Antibody substitutions against proteasome assembly chaperone 4

The target is proteasome assembly chaperone 4 from Calyptratae: MEKFTSNNGLLTVGESKYMLRVLKMNGSTMLFISNVEPECLDEIAVAMEMPQDKKILGTTIFGTSSLSDSQFLAERLSKRFMRQFFVSLNVSTDRMLTPLFQEQLTIYINQHLNDFI

The starting antibody Fv, numbered sequentially along its heavy (H:) and light (L:) chains, is: VH: EVQLVQSGAEVKKPGSSVKVSCKASGGTFKNYAFSWVRQAPGQGLEWMGVIDIKFRTTDYAQKFQGRVTITADESTSTAYMELSSLRSEDTAVYYCARDLINILEYTILYWGQGTLVTVSS VL: NFMLTQPHSVSESPGKTVTISCTRSSGSSRFLQIQWYQQRPGSAPTTVIYRDTERPSGVPDRFSGSIDSSSNSASLTISGLKTEDEADYYCQSDGGPKFGQVFGGGTKLTVL

Modelled complex:
């Protein structure tokens, strides 16, 4: 039986800092990334890989974007780890800093992999 | 130094299969992903699929689902692409490419020299 | 449908500057990154820009990449054009599990 774990971190992207919260559950992971102040939860998406055909199904549970960043990230993580992911991404990231954000998030996940899967 | 060396050109009959190899050097094979991209004469680049060695997954473009199989042999640092039920429109140059490691995406960075596959009666 | 649209061809004189556009039809996530590949006639593609703006080792700094969020587009800019820059140029983006890796239709650059 897999124990639920909750872990908090700080993601540094250039001069910006973001709060990162990870809840690992049985068969699924919740990832919350937000500005540190105010920390907010304005959007959540979920994605999973369907067992029969291996297709990724994702949807935005609530939020304002039909093609949300949260859904995009949830679908990528779910495909990569063959696991259900709930993602809430509420960050004010400059488009020019988006590659750096993705790089720093990748480093964080690699360094804390047991917190996610 | 990254090098991707592909197997030689092949001539195939309709209905047969082809298996193209891609031997990788430079870096640690198990940490990478490898894409296969084809280019028909006078046409653009068309992605066929990817094998992720690190996370042990494969994904195929919908157009090739059911006809393409992408595999790898870690002991020889070689990726393979097999395309079955060949048709004349499968005549193309087939490229392997090595993707940068990124948990969030695949980024094609290094390309093999290409393998011409000709399908004719 | 996730598509990348490029002009069919562009041309410019040696020493001048050219810009090749790449416009996404959908998939407006700010995490979509654009790569650019150069393909000379008879040769395999080579990477000139990855992750929107990065140059691989050995690519001259006269090649630059940029993005424009307001028009959902990316651009490859080549300054100081040389005749050896005459090639086909493809943009590419990773459309995720739904769309896979997507290439633009390619742009033929002619250096007059």
């Amino acid at each position: 039986m897999e124990k639920f774990t909750s872990n908090n971190g700080l993601l540094t992207v250039g001069e910006s800092k973001y709060m990162l919260r990870v809840l690992k559950m049985n068969g699924s992971t919740m990832l919350f990334i937000s500005n540190v102040e105010p920390e907010c939860l304005d959007e959540i998406a979920v994605a999973m890989e369907m067992p029969q055909d291996k297709k990724i199904l994702g949807t935005t549970i609530f939020g304002t974007s039909s093609l949300s960043d949260s859904q995009f990230l949830a679908e990528r993580l779910s495909k990569r780890f063959m696991r259900q992911f709930f993602v809430s991404l509420n960050v004010s990231t400059d488009r020019m800093l988006t590659p750096l954000f993705q790089e720093q998030l990748t480093i964080y996940i690699n360094q804390h992999l047991n917190d996610f899967i | 130094e990254v090098q991707l060396v592909q197997s030689g050109a092949e001539v195939k009959k309709p209905g047969s299969s082809v298996k193209v190899s891609c031997k990788a050097s430079g870096g640690t094979f198990k940490n990478y992903a490898f894409s296969w991209v084809r280019q028909a004469p006078g046409q653009g680049l068309e992605w066929m699929g990817v094998i992720d060695i690190k996370f042990r997954t494969t994904d195929y473009a919908q157009k090739f689902q059911g006809r393409v199989t992408i595999t790898a042999d870690e002991s020889t640092s070689t990726a393979y692409m097999e395309l079955s039920s060949l048709r004349s429109e499968d005549t193309a140059v087939y490229y392997c490419a090595r993707d940068l490691i990124n948990i969030l995406e695949y980024t094609i960075l290094y390309w093999g020299q290409g393998t011409l596959v000709t399908v004719s009666s | 449908n996730f598509m990348l649209t490029q002009p069919h061809s562009v041309s410019e004189s040696p020493g001048k500057t050219v810009t090749i556009s790449c416009t996404r039809s959908s998939g407006s996530s700010r995490f979509l990154q654009i790569q650019w590949y150069q393909q000379r006639p008879g040769s395999a593609p080579t990477t000139v820009i990855y992750r929107d703006t990065e140059r691989p080792s050995g690519v001259p700094d006269r090649f630059s990449g940029s993005i424009d969020s307001s028009s959902n587009s990316a651009s490859l800019t080549i300054s100081g054009l040389k005749t050896e820059d005459e090639a086909d140029y493809y943009c590419q983006s990773d459309g995720g599990p739904k769309f896979g890796q997507v290439f633009g239709g390619g742009t033929k650059l002619t250096v007059l």

All structures and binding effects described here are computed, not measured.

The first design puts serine in place of L:Arg30 and arginine in place of L:Pro97. L:Arg30 forms a salt bridge with Asp69 and hydrogen bonds to the backbone of Val91 and Thr93 (residues without a prefix are the target's). L:Pro97 rests against Ile56, Glu75, Arg76 and Lys79. In the prediction, the pair seems to hurt binding. Serine bonds only to Asp69, and the new arginine lies near the like charge of Lys79. Either could be costly, and the starting design remains the current lead.

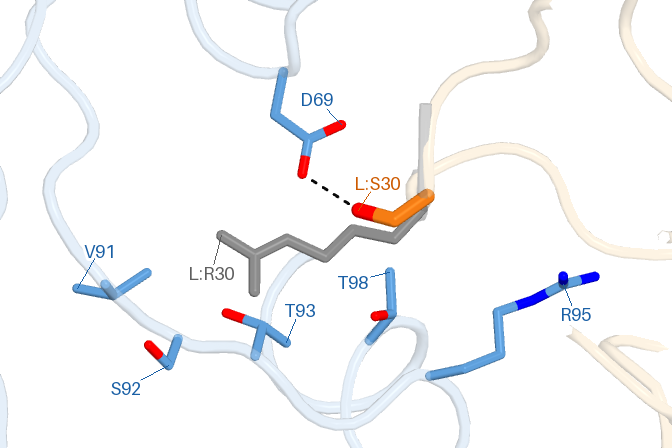
Serine (orange) in place of L:Arg30 (gray), with target residues including Asp69, Val91 and Thr93 in blue. These views use one predicted model apiece and draw its polar contacts as dashes; the text counts only contacts that most of the models share.

The next design has serine in place of H:Asn102, lysine in place of H:Leu104 and leucine in place of L:Gly96. The asparagine's backbone bonds to Arg80, H:Leu104 lies against Leu73, Leu77 and Gln102, and the glycine grazes Arg76. With these substitutions, affinity is expected to fall sharply. No reliable bound structure emerges, though a charged lysine between two target leucines is a plausible liability.

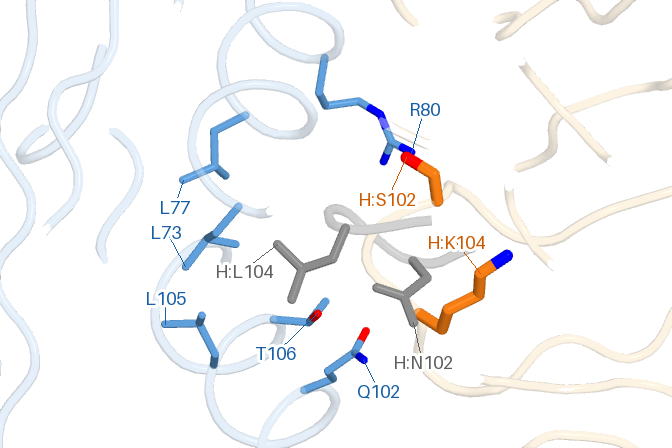
Lysine at H:104 and serine at H:102, overlaid on the earlier pose near Leu73, Leu77 and Arg80.

Consider arginine in place of H:Phe55, serine in place of L:Phe31 and tyrosine in place of L:Asp94. H:Phe55 touches Arg80 and Phe81, L:Phe31 sits among Phe72, Leu89 and Phe101, and L:Asp94 pairs with Arg76. What this does to predicted binding is weaken it greatly. The binder cannot be placed with confidence, perhaps because two aromatic anchors and a salt bridge are removed together.

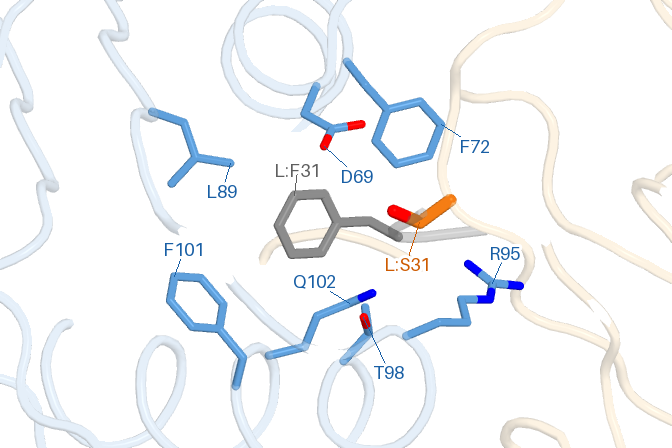
Serine at L:31, overlaid on the earlier pose near Phe72, Leu89 and Phe101.

Now take valine in place of H:Ile103, glutamine in place of H:Glu105 and valine in place of L:Pro97. The isoleucine contacts Phe81, Thr106 and Ile109, the glutamate hardly reaches the target, and the proline lies by Ile56 and the helix carrying Glu75. Against the current lead, this design wins on predicted affinity. H:Val103 keeps the isoleucine's partners, L:Val97 retains Ile56 and Glu75, and H:Gln105 gains a hydrogen bond to Gln102. An amide, which both donates and accepts hydrogen bonds, may suit that site, but its effect is not isolated. All three substitutions are carried forward.

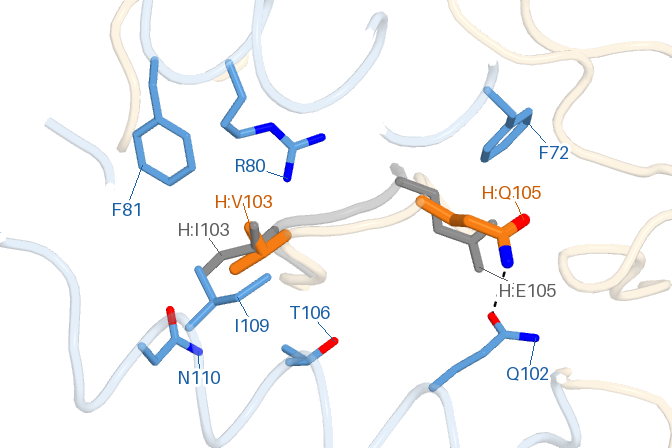
Valine at H:103 and glutamine at H:105, with Phe81, Gln102 and Ile109.

Another design has arginine in place of H:Asn102, alanine in place of L:Ser29 and tyrosine in place of L:Phe31. The asparagine's backbone bonds to Arg80, the serine bonds to Asp69, and the phenylalanine nestles against Phe72, Leu73 and Leu89. After these changes, the modelled binder holds the target more loosely than the current lead does. Both bonds disappear, and tyrosine lies against Asp69 and Thr98. Its hydroxyl may be ill suited to the nonpolar patch.

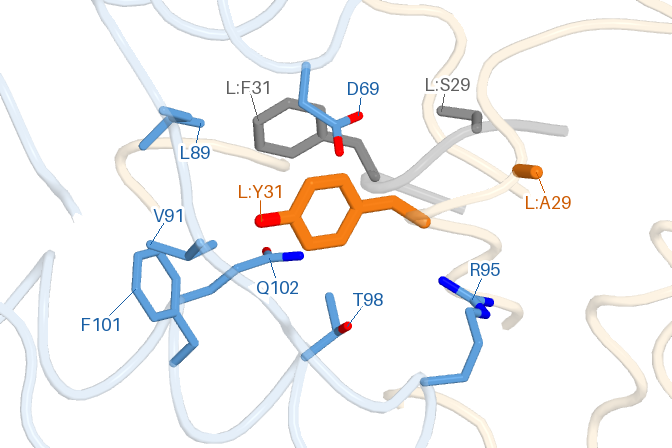
Tyrosine at L:31 and alanine at L:29 near Asp69, Leu89 and Thr98, with the old binder overlaid on the new pose.

Next come serine in place of H:Gln105, glycine in place of L:Ser28 and proline in place of L:Phe31. The glutamine bonds to Gln102, L:Ser28 brushes Asp69, and the phenylalanine covers the patch around Phe72. The combination seems to hurt computed binding. The new serine and proline scarcely touch the target, glycine makes no lasting contact, and L:Arg30 loses its salt bridge. The phenylalanine may therefore help to position its neighbour.

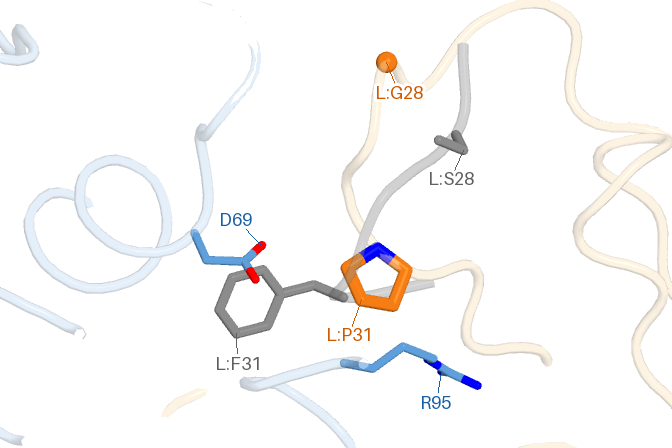
Proline at L:31 and glycine at L:28 near Asp69 and Arg95, with the old binder overlaid on the new pose.

Suppose glutamine stands in place of H:Asp52, asparagine in place of H:Leu104 and glycine in place of L:Phe31. The aspartate pairs with Arg80, the leucine contacts Gln102 and Leu105, and the ring meets Phe72, Leu73 and Leu89. In that event, affinity is predicted to decrease. Asparagine still reaches Gln102, but the salt bridge and the ring's packing are gone, and these losses are the likelier causes.

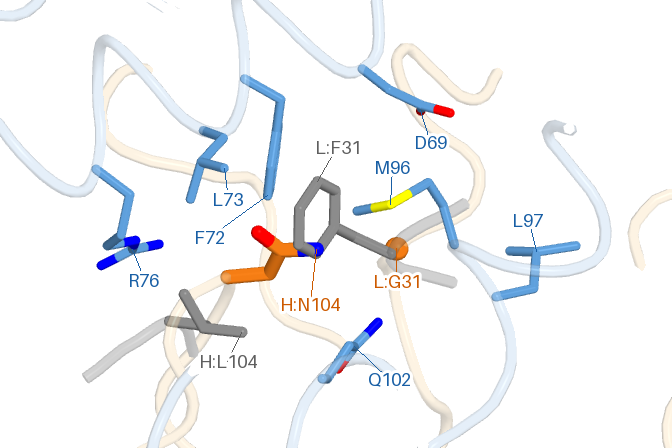
Asparagine at H:104 and glycine at L:31, with Phe72, Leu73 and Gln102.

The following design puts valine in place of H:Ile101, which has no stable target contact, and leucine in place of L:Gln33, which only skims Gln102. What the pair does to modelled binding is strengthen it. Valine just brushes Arg80, while leucine settles against Thr98, Pro99 and Gln102. Nearby, L:Arg51 bonds to the backbone of Pro99 and L:Asp52 pairs with Arg95. A nonpolar side chain plausibly suits the proline ring, although the valine may also contribute. Both join the current lead.

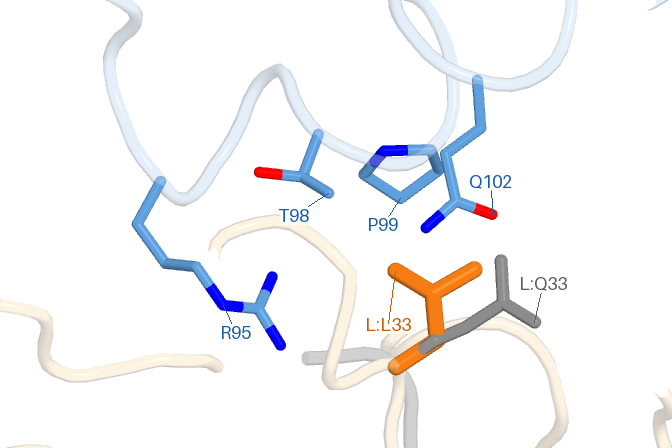
Leucine at L:33, with Thr98, Pro99 and Gln102.

Take valine in place of H:Phe55, alanine in place of H:Tyr106 and phenylalanine in place of L:Leu33. Both heavy-chain rings lean on Arg80, the tyrosine also bonding to it and touching Arg76, while the leucine covers Pro99. The resulting binder is predicted to hold on more loosely than the current lead. Valine still contacts Arg80 and phenylalanine keeps the leucine's partners, but alanine loses touch, and two backbone bonds to Arg80 vanish. The missing tyrosine is the most likely cause.

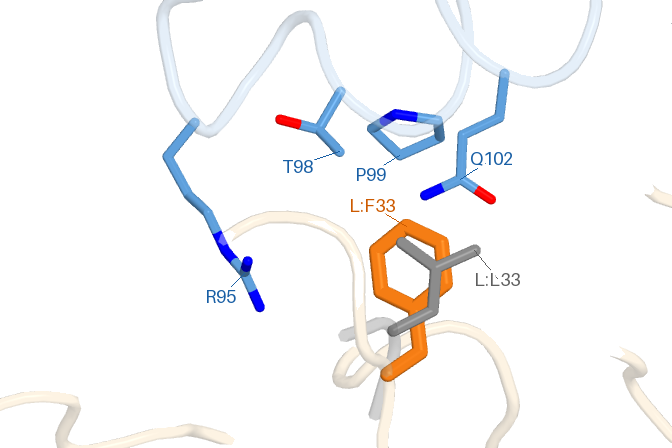
Phenylalanine at L:33, with Thr98, Pro99 and Gln102.

Another combination is glutamine in place of H:Tyr106, isoleucine in place of L:Arg51 and tyrosine in place of L:Gly95. H:Tyr106 lies against Arg76 and Arg80, the arginine bonds to the Pro99 backbone, and the glycine grazes Phe72. Against the current lead, this design loses heavily on computed affinity. With no trustworthy pose, lost hydrogen bonds and crowding at the former glycine remain conjectures.

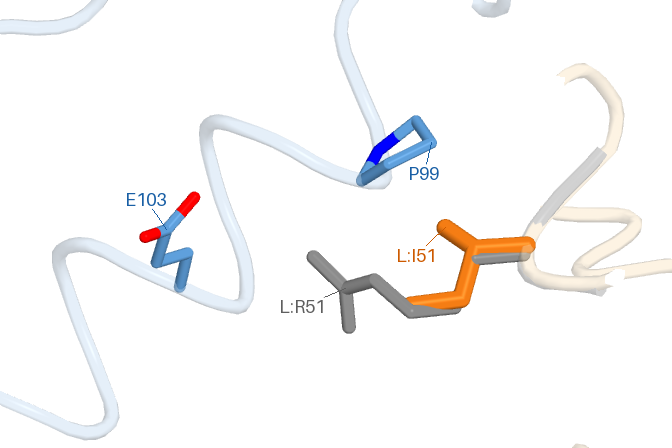
Isoleucine at L:51, overlaid on the earlier pose near Pro99 and Glu103.

Now methionine goes in place of H:Asp59, valine in place of H:Leu104 and tyrosine in place of L:Leu33. Here the aspartate hardly meets Lys79, H:Leu104 touches Gln102 and Leu105, and L:Leu33 touches Thr98, Pro99 and Gln102. The set seems not to matter for predicted binding, and it is not kept. Methionine stays peripheral, valine retains Gln102, and tyrosine retains Pro99 and Gln102. H:Val103 takes over the Leu105 contact, which may compensate for its smaller neighbour.

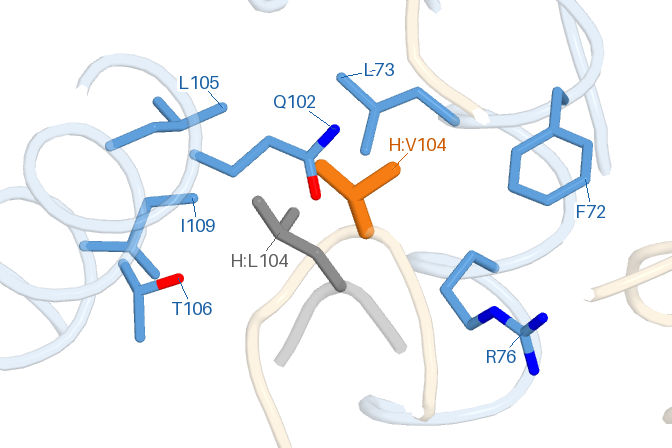
Valine at H:104, with Arg76, Gln102 and Leu105.

Consider glycine in place of L:Ser28, now clear of the target, and asparagine in place of L:Lys98, which grazes Glu75. With this pair, affinity is expected to stay about where it is. Glycine remains out of contact, while asparagine meets Lys55 and Ile56 and bonds to the latter's backbone. Losses elsewhere, including the H:Val103 backbone bond to Arg80, may offset this. The current lead stands.

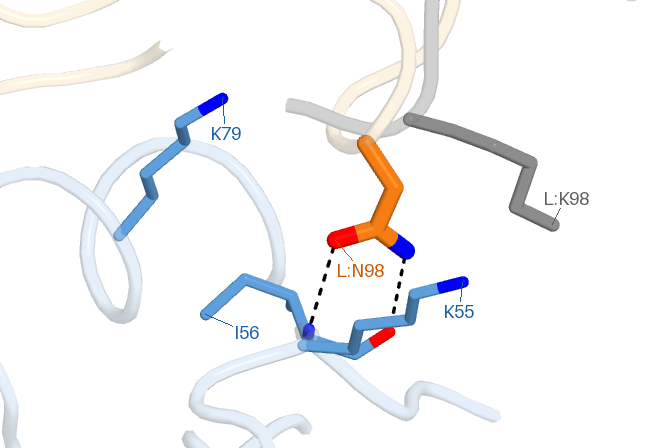
Asparagine at L:98 near Lys55, Ile56 and Lys79, with the old binder overlaid on the new pose.

A related design combines asparagine in place of L:Lys98, the lysine beside Glu75, with valine in place of H:Lys54, which has no steady partner. The predicted effect is to strengthen binding. Asparagine again engages Lys55 and Ile56. Valine only brushes Asn110, but adjacent H:Phe55 gains Thr106, Asn110 and Leu113. Since the asparagine gave only a tie alongside L:Gly28, the valine probably contributes, perhaps by letting that ring settle. Both substitutions are carried forward.

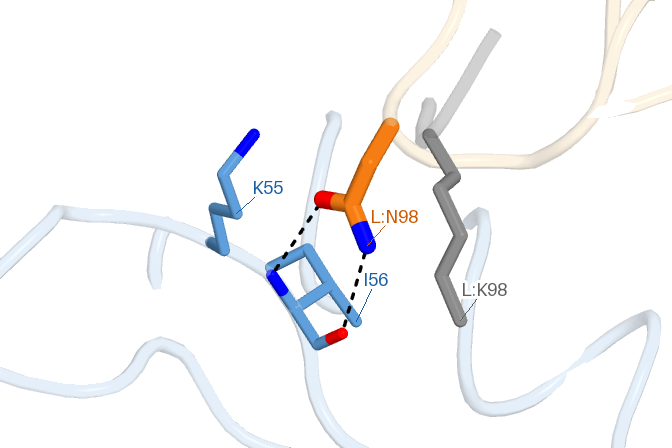
Asparagine at L:98 near Lys55 and Ile56, with the old binder overlaid on the new pose.

Next, valine stands in place of H:Asp52, the salt-bridge partner of Arg80, and serine in place of H:Gln105, which bonds to Gln102. In the model, this binder holds the target more loosely than the current lead does. Serine preserves the hydrogen bond, whereas valine hardly touches Arg80, and H:Phe55 and H:Leu104 lose some packing. The missing negative charge is the likelier explanation.

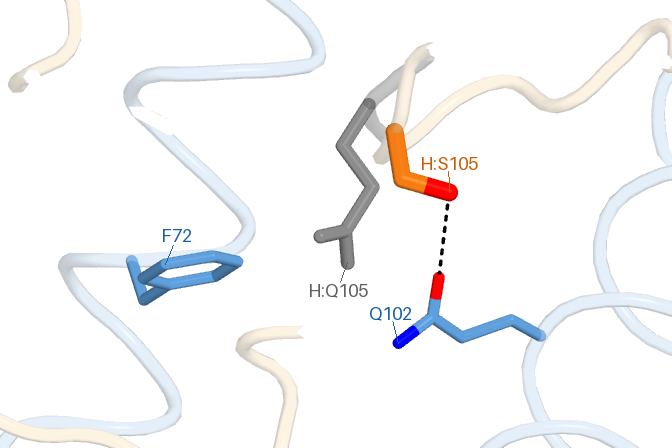
Serine at H:105, with Phe72 and Gln102.

Another design puts leucine in place of H:Asn102, which bonds to Arg80 and Gln102, and aspartate in place of L:Asn98, which engages Lys55 and Ile56. Against the current lead, it loses on predicted affinity by a wide margin. Leucine keeps the backbone bond to Arg80 and rests on Gln102 and Glu103, but its side chain cannot hydrogen bond. Aspartate leaves Lys55 and Ile56 altogether. The loss of a hydrogen bond donor may matter at either site.

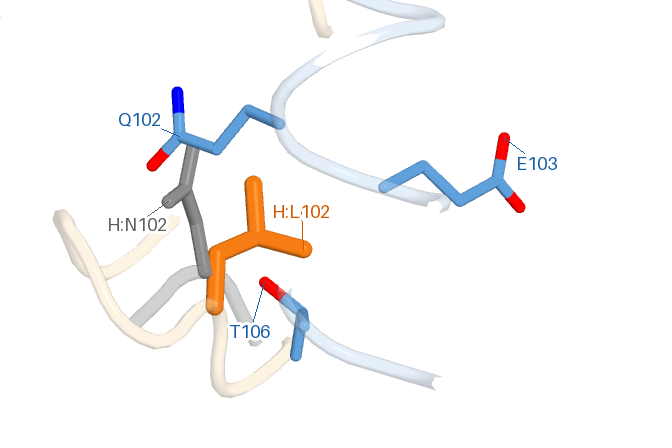
Leucine at H:102, with Gln102, Glu103 and Thr106.

Take tyrosine in place of H:Asp59, glycine in place of L:Ser28 and serine in place of L:Arg30. The aspartate now pairs with Lys79, L:Ser28 has no regular contact, and the arginine holds Asp69, Val91 and Thr93. These substitutions seem to hurt modelled binding. Tyrosine merely skims Lys79 and Arg80, glycine stays clear, and serine offers just a backbone bond to Arg95. The lost salt bridges probably account for the decline.

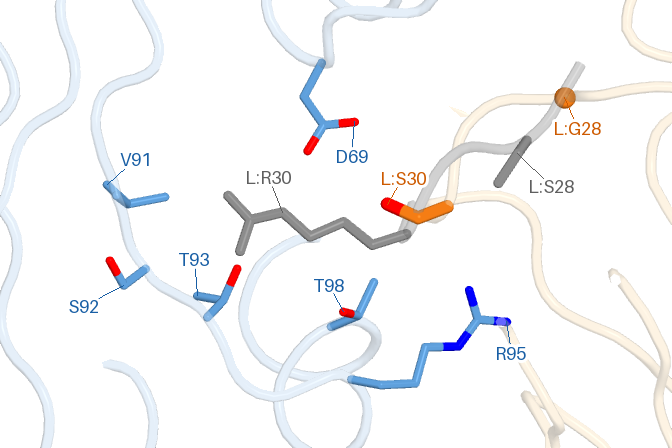
Serine at L:30 and glycine at L:28, with Asp69, Val91, Thr93 and Arg95.

The best design carries H:Val54, H:Val101, H:Val103, H:Gln105, L:Leu33, L:Val97 and L:Asn98. It is predicted to bind far better than the start, and its interface is modelled with confidence. Its sequence is: VH: EVQLVQSGAEVKKPGSSVKVSCKASGGTFKNYAFSWVRQAPGQGLEWMGVIDIVFRTTDYAQKFQGRVTITADESTSTAYMELSSLRSEDTAVYYCARDLVNVLQYTILYWGQGTLVTVSS VL: NFMLTQPHSVSESPGKTVTISCTRSSGSSRFLLIQWYQQRPGSAPTTVIYRDTERPSGVPDRFSGSIDSSSNSASLTISGLKTEDEADYYCQSDGGVNFGQVFGGGTKLTVL

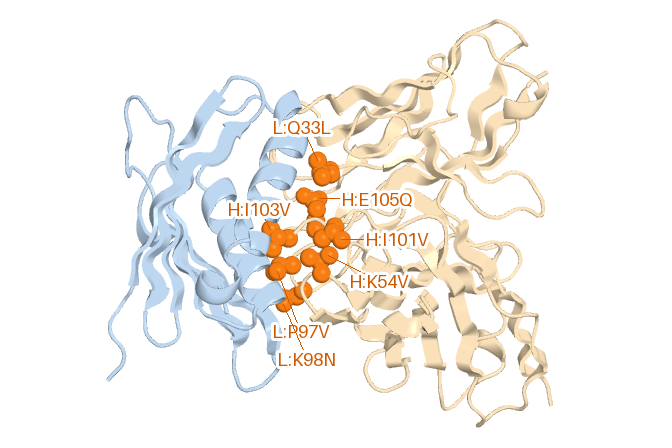
The whole final complex, with the target pale blue, the binder pale orange and side chains that differ from the start as orange spheres.

Against this target, the predictions favor a nonpolar centre laid across the helices: phenylalanine at L:31 against Phe72, Leu73, Leu89 and Phe101, aliphatic residues at H:103 and H:104, phenylalanine at H:55 by Phe81, and leucine at L:33 over Pro99. Around it they favor complementary charges, with H:Asp52 facing Arg80, L:Asp94 facing Arg76, L:Arg30 facing Asp69, L:Arg51 facing Glu103 and, less consistently, H:Asp59 facing Lys79. Tyrosine at H:106 against Arg80, amides at H:102 and H:105 beside Gln102, and asparagine at L:98 beside the Ile56 backbone supply hydrogen bonds.

The predictions argue against replacing L:Phe31 or H:Tyr106, removing the charge at L:30 or H:52, and placing polar residues at H:104, arginine at L:97 or aspartate at L:98. Because every design changes several residues at once, these preferences are inferences, firmest where different combinations agree.